The target was vipericidin from Anolis.

Target sequence: MERCWVSLLLLGSVSANVFLRDTPPLSYNKAQVAVVKQFNIEATPPNLYRLVSADPVPKWNPTSSDFQSFPLKIKETVCHGDPEKIKVDKCAFKANGITQTCTAGYQYKGGNPPKAQTFILCKKVK

Starting nanobody (VHH), numbered sequentially along the chain: QVQLVETGGGLVQPGGSLRLSCTASGFTFSSSYMTWYRQAPGKQRELVAVISDDGEETNYTDSVRGRFTISRDNTKNMVYLQMNSLKPEDTAVYYCNVLDNNSWGQGTQVTVSS

Modelled complex:
Amino acid sequence: MERCWVSLLLLGSVSANVFLRDTPPLSYNKAQVAVVKQFNIEATPPNLYRLVSADPVPKWNPTSSDFQSFPLKIKETVCHGDPEKIKVDKCAFKANGITQTCTAGYQYKGGNPPKAQTFILCKKVK
Amino acid sequence: QVQLVETGGGLVQPGGSLRLSCTASGFTFSSSYMTWYRQAPGKQRELVAVISDDGEETNYTDSVRGRFTISRDNTKNMVYLQMNSLKPEDTAVYYCNVLDNNSWGQGTQVTVSS
Repeated sequence: MERCWVSLLLLGSVSANVFLRDTPPLSYNKAQVAVVKQFNIEATPPNLYRLVSADPVPKWNPTSSDFQSFPLKIKETVCHGDPEKIKVDKCAFKANGITQTCTAGYQYKGGNPPKAQTFILCKKVK
Repeated sequence: QVQLVETGGGLVQPGGSLRLSCTASGFTFSSSYMTWYRQAPGKQRELVAVISDDGEETNYTDSVRGRFTISRDNTKNMVYLQMNSLKPEDTAVYYCNVLDNNSWGQGTQVTVSS
């Protein structure tokens, strides 16, 4: 079960690696929400991050078997705690909070029920 | 034009190891994210691993996490996939690519069987 690994990632995950969840196929807006939540789960930051911006992707296709990537920026908020319980879109950005620039990816996997997977890789802005 | 040459595949027993290499040209390698994919017969090509342009960030599909390691050498324009603890289900043609590129090299065959 691909989901089992997500629950085992505790502190000390240095980095980085953002892991895929099985999801239904996602619209571009839902993919953005999913990858930011995935970042917060995997990186376990002391302050949760919220989407700052993502460029439009007019040719987004939630069921394309081709890999689709997109850039986005995220920034620390004032909120702490469990990213499964906290809606970060309601959190204020932290003054002088860390911004990260990220590349996210999305791949439709097919199957029954249909599934997709995502990843996100982020770097702190210097 | 993007050119990708994968090498290092072969026949190996379960539990064995292989190291794949990819030589890349035709684009600015040191500013590009690189990927490994694999495709088993009759299956869709699937992402295996991704590495950032400076090599500091990596990600893996669940089925290979902890067994495979992606790395790169920007001085040689090469990307690698170290595959340990190989299983029969890892049998596939392996391809490297630059992120978002839709043309493919020939790939390298990995076969894991007793």

All structures and binding effects described here were computed, and none was measured.

## Round 1: position 33

Tyr33→Asn, in CDR1, left predicted binding about the same, and the starting design remained the running best. The tyrosine had packed against target Thr103 and Leu121, whereas the smaller asparagine only grazed Thr103. The aromatic ring therefore seemed dispensable.

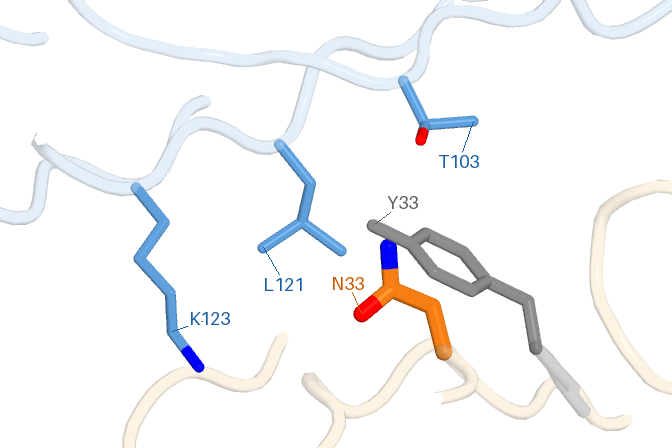
Tyr33→Asn near target Thr103, Leu121 and Lys123, with the old side chain gray, the new one orange and target residues blue. These views use one predicted model apiece and draw its polar contacts as dashes; the discussion ignores those that don't recur across predictions.

## Round 2: position 59

Asn59→Gly, in CDR2, gave a predicted gain and became the running best. The asparagine had lain against target Asn17 and Val18 and hydrogen-bonded to the Val18 backbone. Glycine only brushed these residues and Leu121. Lost contacts could not explain the gain, but removing the side chain may have eased the fit against this target strand.

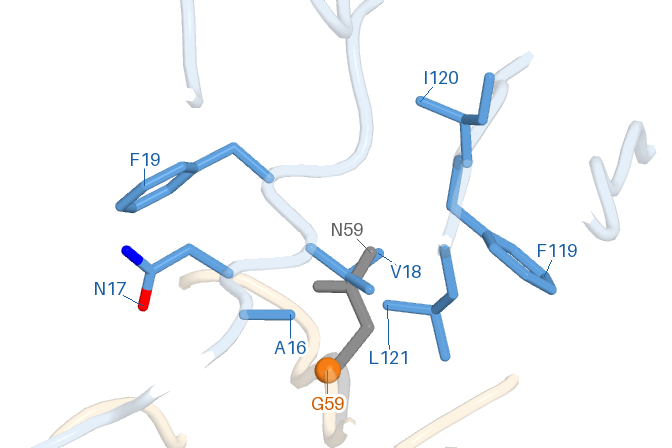
Asn59→Gly near target Asn17, Val18 and Leu121.

## Round 3: positions 57 and 58

Glu57→Phe/Thr58→Pro was predicted to bind far worse and was discarded. In CDR2, Glu57 had packed against target Cys122 and Lys123, while Thr58 had skimmed Ser15 through Val18 and Leu121. The variant could not be placed reliably on the target, so neither the bulky ring nor the backbone-restricting proline could be singled out.

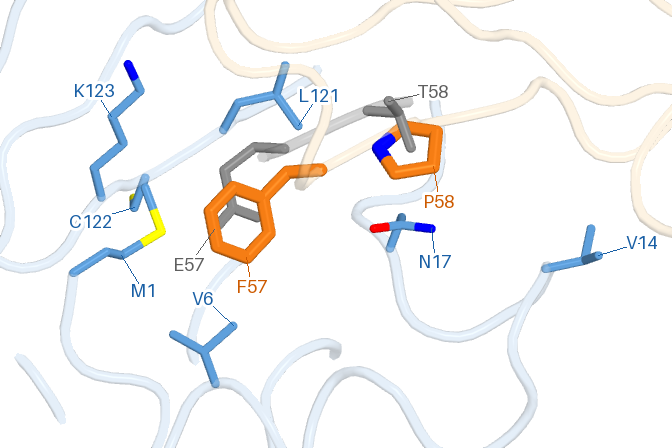
Glu57→Phe/Thr58→Pro with target Asn17, Leu121, Cys122 and Lys123.

## Round 4: position 50

Val50→Tyr, in CDR2, caused a large predicted loss and was not kept. The valine had rested on the hydrophobic target residues Phe119 and Leu121. With tyrosine, no dependable binding arrangement emerged, suggesting that this patch had too little room for a large ring.

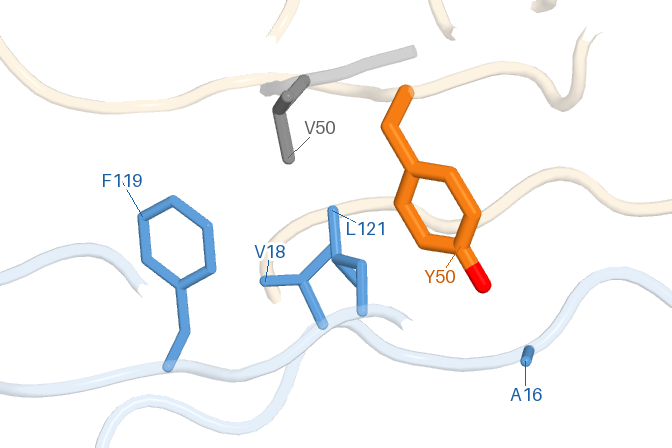
Val50→Tyr beside target Phe119 and Leu121.

## Round 5: positions 50 and 57

Val50→Arg/Glu57→Asn was expected to be a much weaker binder and was dropped. Val50 had contacted target Phe119 and Leu121, and Glu57 had contacted Cys122 and Lys123, but the variant's position was too uncertain to assign new contacts. A long, charged arginine would plausibly suit the hydrophobic patch poorly, although the asparagine could also have contributed.

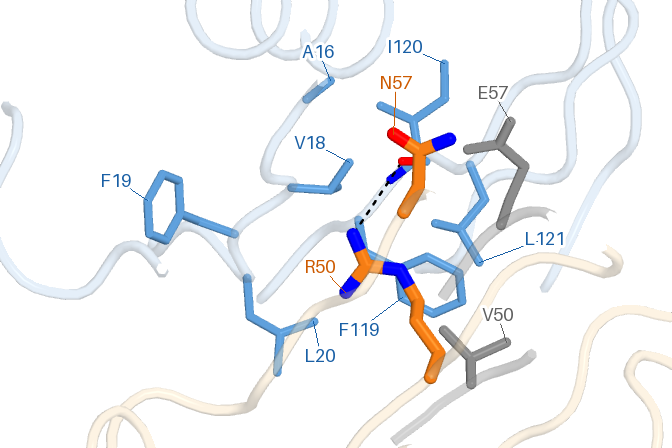
Val50→Arg/Glu57→Asn with target Val18, Phe119 and Leu121.

## Round 6: positions 50 and 58

Val50→Pro/Thr58→Lys was predicted to bind better, and both substitutions entered the running best. Proline, compact and nonpolar like valine, preserved the packing on target Phe119 and Leu121. Where Thr58 had made only glancing contacts, Lys58 formed a backbone-to-backbone hydrogen bond with target Val18, the kind that pairs neighbouring strands. That bond did not use the lysine's charge, and either substitution might have favoured it.

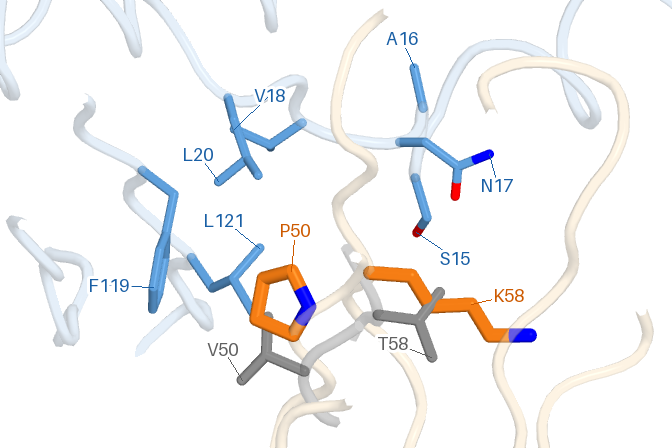
Val50→Pro/Thr58→Lys near target Val18, Phe119 and Leu121.

## Round 7: position 59

With Gly59→His came a predicted loss, so glycine stayed. Glycine had lightly touched target Val18 and Leu121, and histidine grazed only Leu121. The binder lost the Lys58 backbone bond to Val18, Pro50 packing on Phe119 and a salt bridge from Glu46 to target Lys109. New contacts from binder Gln44 and Leu99 evidently did not compensate. As in round 2, a side chain here appeared to hinder the fit.

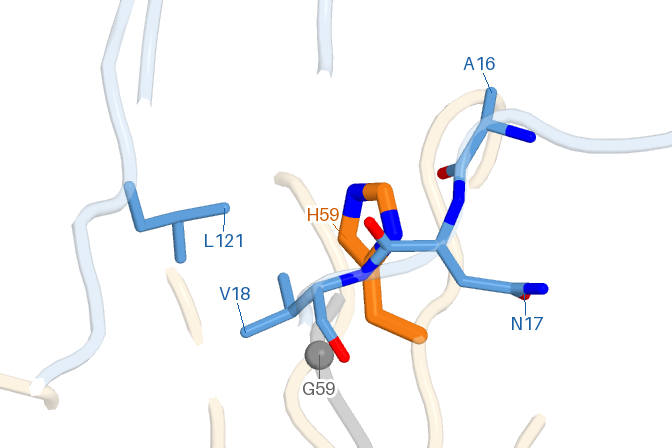
Gly59→His near target Val18 and Leu121.

## Round 8: positions 33 and 57

Tyr33→Asn/Glu57→Gln was expected to be a stronger binder and became the running best. Asn33 retained the tyrosine's packing on target Leu121 and hydrogen-bonded to Thr103. Glu57 had packed only on Leu121 in the preceding design, while the uncharged glutamine also reached target Val18 and Cys122, hydrogen-bonding to the latter's backbone. Binder Pro50 traded Leu121 for Leu20, and binder Tyr60 lost its contacts with Asn17 and Leu20.

Asn33 alone had made little difference in round 1, which hinted at a role for Gln57. The background had since changed, however, so the credit remained with the pair.

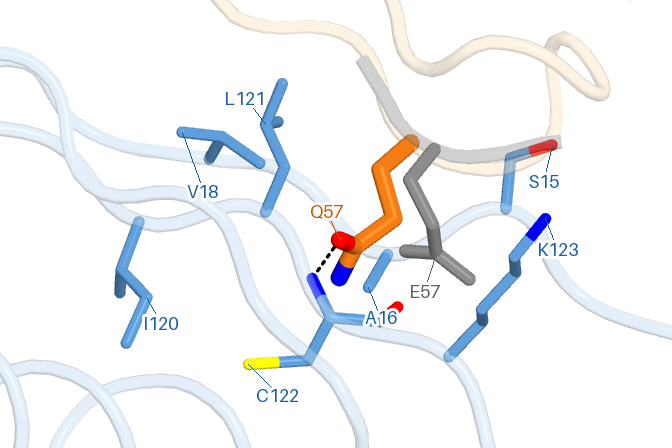
Glu57→Gln near target Val18, Leu121 and Cys122.

## Round 9: positions 51 and 53

Ile51→Trp/Asp53→Trp, both in CDR2, was predicted to bind worse and was set aside. Position 51 remained marginal to target Leu121. Trp53 packed against target Lys123, replacing the aspartate's salt bridge. Binder Asp100 gained a hydrogen bond to Thr103, but framework residues Leu47 and Arg65 lost their packing on target Phe67 and Phe19, respectively. Losing the charge pair was a plausible cause, though it was not isolated.

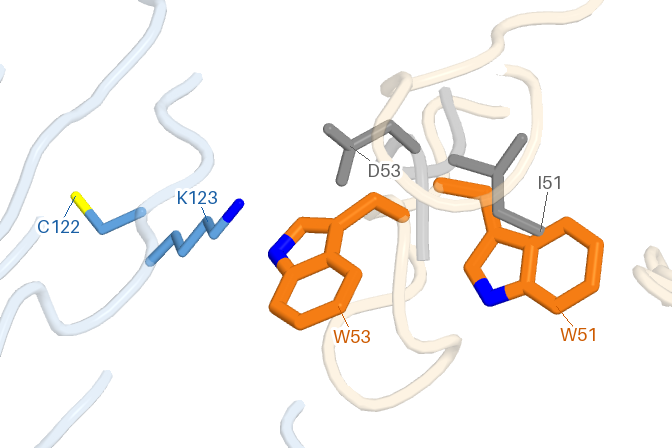
Ile51→Trp/Asp53→Trp with target Cys122 and Lys123.

## Round 10: position 52

Ser52→Thr, in CDR2, produced a predicted loss and was not retained. Serine had scarcely reached target Leu121, whereas threonine, with its extra methyl group, packed against it, as did binder Pro50. These added contacts did not explain the outcome.

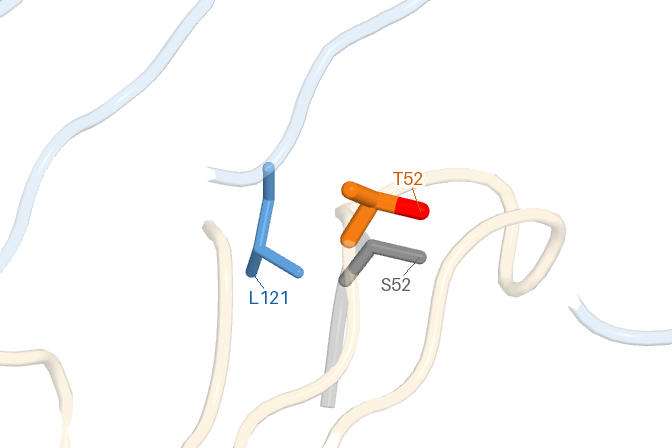
Ser52→Thr beside target Leu121.

## Round 11: position 54

Predicted binding was essentially unchanged by Asp54→Glu, in CDR2, and the running best kept aspartate. The longer glutamate formed a salt bridge with target Lys123, which Asp54 had only grazed in this design. The bridge may have added little because binder Asp53 already paired with that lysine.

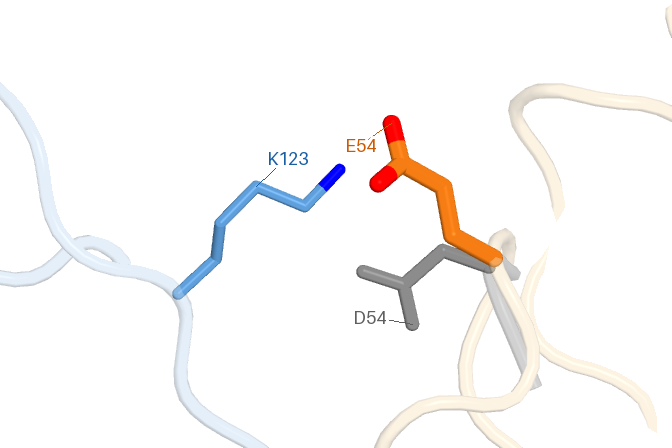
Asp54→Glu beside target Lys123.

## Round 12: positions 56 and 57

Glu56→Lys/Gln57→Tyr brought a large predicted loss and was rejected. The charge reversal at CDR2 position 56 exchanged faint contact with target Ala16 for faint contact with Val14 and Ser15. Tyr57 packed on target Val18 but lacked the glutamine's contacts with Leu121 and Cys122, including the hydrogen bond. The rigid ring may have been unable to span both target strands, although Lys56 could have shared responsibility.

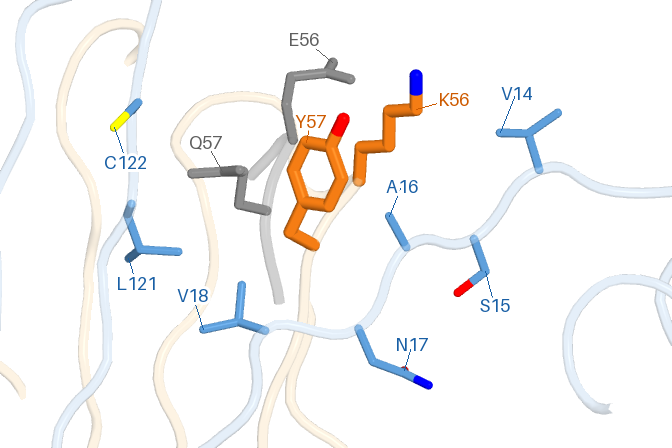
Glu56→Lys/Gln57→Tyr with target Val14, Ser15, Val18, Leu121 and Cys122.

## Round 13: positions 57 and 58

Gln57→Phe/Lys58→Ala was expected to be a far weaker binder and was not carried forward. Phe57 lay against target Ala16 and Val18, giving up Leu121 and Cys122. Ala58 kept the backbone bond to Val18 but lost the one Lys58 had made to Ala16. Binder Gln44 gained contact with target Ser65, and binder Thr61 with Gln117. Every variant with a ring at position 57 had fared badly, though each carried a second substitution.

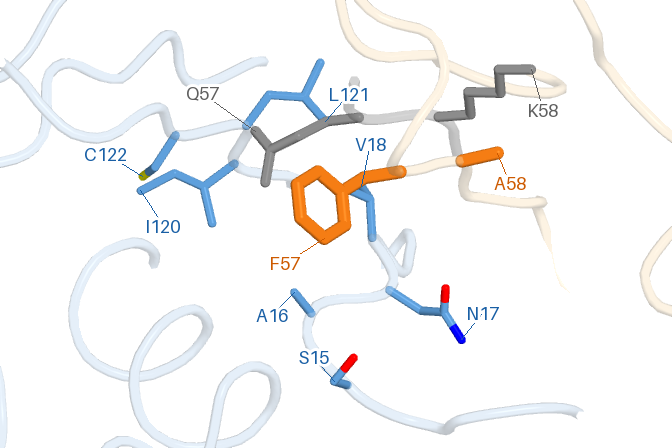
Gln57→Phe/Lys58→Ala near target Ala16, Val18, Leu121 and Cys122.

## Round 14: position 51

Ile51→Lys made no appreciable difference to predicted binding, and isoleucine was retained. Both residues had only marginal contact with target Leu121. Tolerance of a charged replacement suggested that this side chain contributed little to the interface.

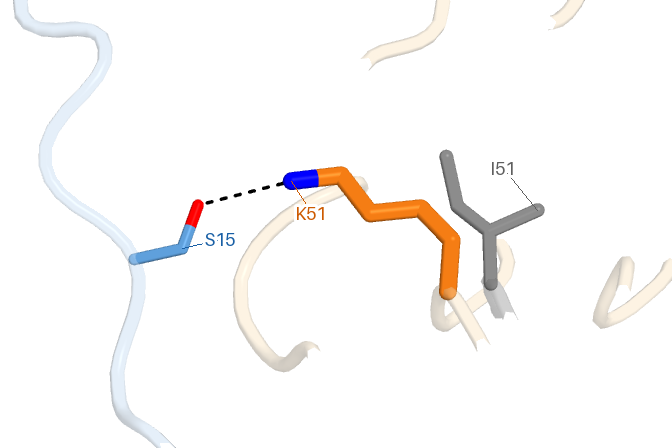
Ile51→Lys with target Ser15.

## Round 15: position 99

Leu99→Phe, in CDR3, yielded a predicted gain and became the running best. Leucine had packed on target Ser69, Thr103 and Phe119. Phenylalanine gave up Ser69 and added Phe67 and Leu121, so its flat ring probably covered this largely hydrophobic surface more fully. Elsewhere, binder Asp54 formed a salt bridge with target Lys123, Thr61 hydrogen-bonded to Gln117, and Asp100 hydrogen-bonded to the Ser69 backbone.

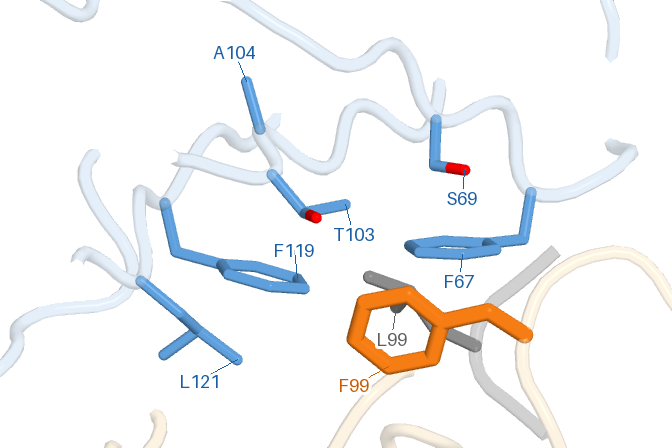
Leu99→Phe among target Phe67, Ser69, Thr103, Phe119 and Leu121.

## Round 16: positions 54 and 58

Asp54→Ser/Lys58→Pro was predicted to bind much worse and was discarded. Ser54 lost the salt bridge to target Lys123 and found no stable partner. Pro58, which has no backbone amide hydrogen to donate, lost the bond to target Val18 and only skimmed Val14 through Ala16. Binder Leu47 also lost packing on Gln107 and Thr61 its bond to Gln117, while Gln44 and Phe99 gained contacts. Either substitution could have driven the loss.

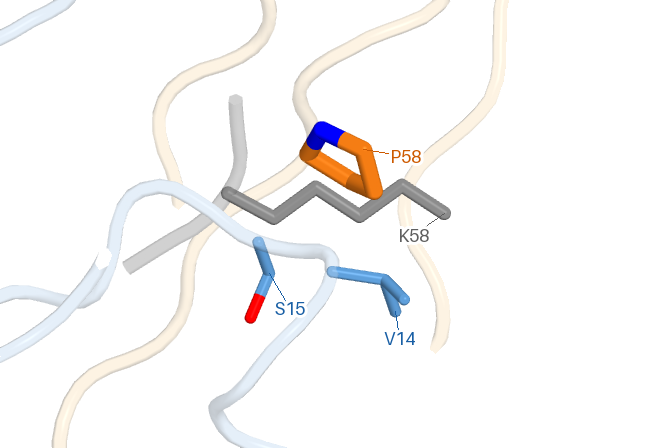
Lys58→Pro near target Val14 and Ser15.

## Round 17: positions 54 and 59

A large predicted loss followed Asp54→Lys/Gly59→Pro, and the running best stood. Lys54 replaced the partner of target Lys123 with a like charge and held no consistent contact. Pro59 packed on target Ala16 and Asn17, where glycine had brushed Val18 and Leu20. The binder shifted, and its Leu47 lost contact with target Leu20 and Gln107. Charge repulsion and a stiffened backbone were both possible causes.

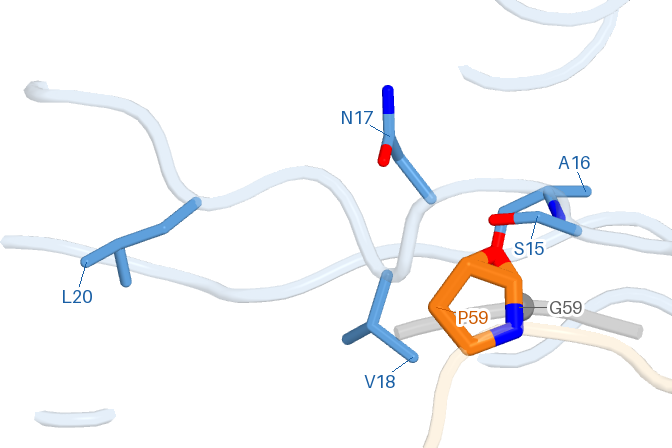
Gly59→Pro near target Ala16, Asn17, Val18 and Leu20.

## Round 18: positions 54 and 99

Asp54→Glu/Phe99→Trp was expected to be a much weaker binder and was not adopted. Glu54 only grazed target Lys123, losing the salt bridge. Trp99 packed on the same target residues as phenylalanine, but the hydrogen bonds from binder Leu47 to Gln107 and from Asp100 to the Ser69 backbone disappeared. Glu54 had been tolerated in round 11, making the larger ring the likelier cause, although that test preceded Phe99.

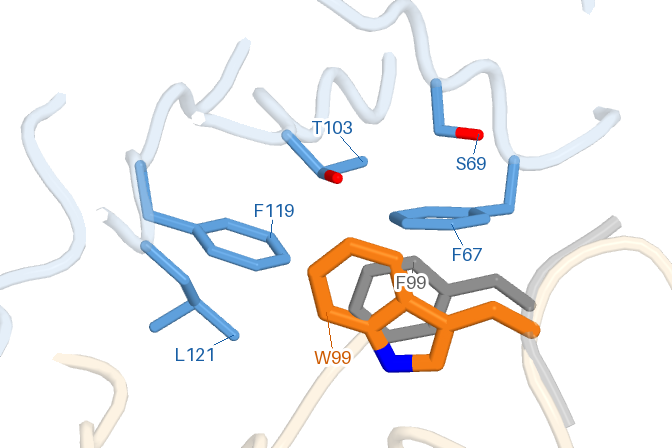
Phe99→Trp among target Phe67, Ser69, Thr103, Phe119 and Leu121.

## Final design and target preferences

The best design overall came from round 15 and carried Tyr33→Asn/Val50→Pro/Glu57→Gln/Thr58→Lys/Asn59→Gly/Leu99→Phe. It was predicted to bind far better than the starting nanobody, with a confidently modelled interface.

Final sequence: QVQLVETGGGLVQPGGSLRLSCTASGFTFSSSNMTWYRQAPGKQRELVAPISDDGEQKGYTDSVRGRFTISRDNTKNMVYLQMNSLKPEDTAVYYCNVFDNNSWGQGTQVTVSS

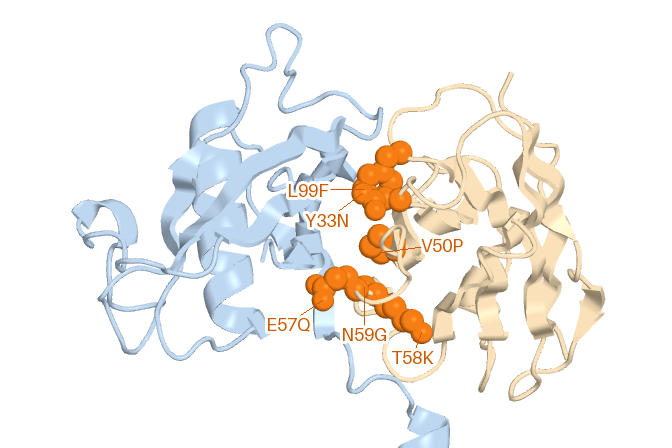
The final complex, with the target pale blue, the binder pale orange and side chains that differ from the start as orange spheres.

The predictions favoured closely sized nonpolar side chains over the target's hydrophobic surface. Phenylalanine at binder position 99 covered target Phe67, Thr103, Phe119 and Leu121, while a compact residue at 50, finally proline, sat on Leu20 and Phe119. Beside target Val18, they favoured glycine at 59, a residue at 58 capable of backbone pairing, and glutamine at 57, which packed on Val18 and Leu121 although its bond to Cys122 was absent from the final model.

Polar contacts completed the interface. Binder Asp53 and Asp54 paired with target Lys123, Asn33 hydrogen-bonded to Thr103, and Asp100 to Ser69. The framework also took part, with Gln44, Arg45 and Leu47 engaging target Gln107 or Tyr108, Thr61 bonding to Gln117, and Arg65 packing on Phe19.

Among single substitutions, the predictions disfavoured tyrosine at 50, threonine at 52 and histidine at 59. On the less certain evidence of paired substitutions, they also argued against arginine at 50, aromatic rings at 57, proline at 58 or 59, tryptophan at 99, and removing the negative charge at 53 or 54.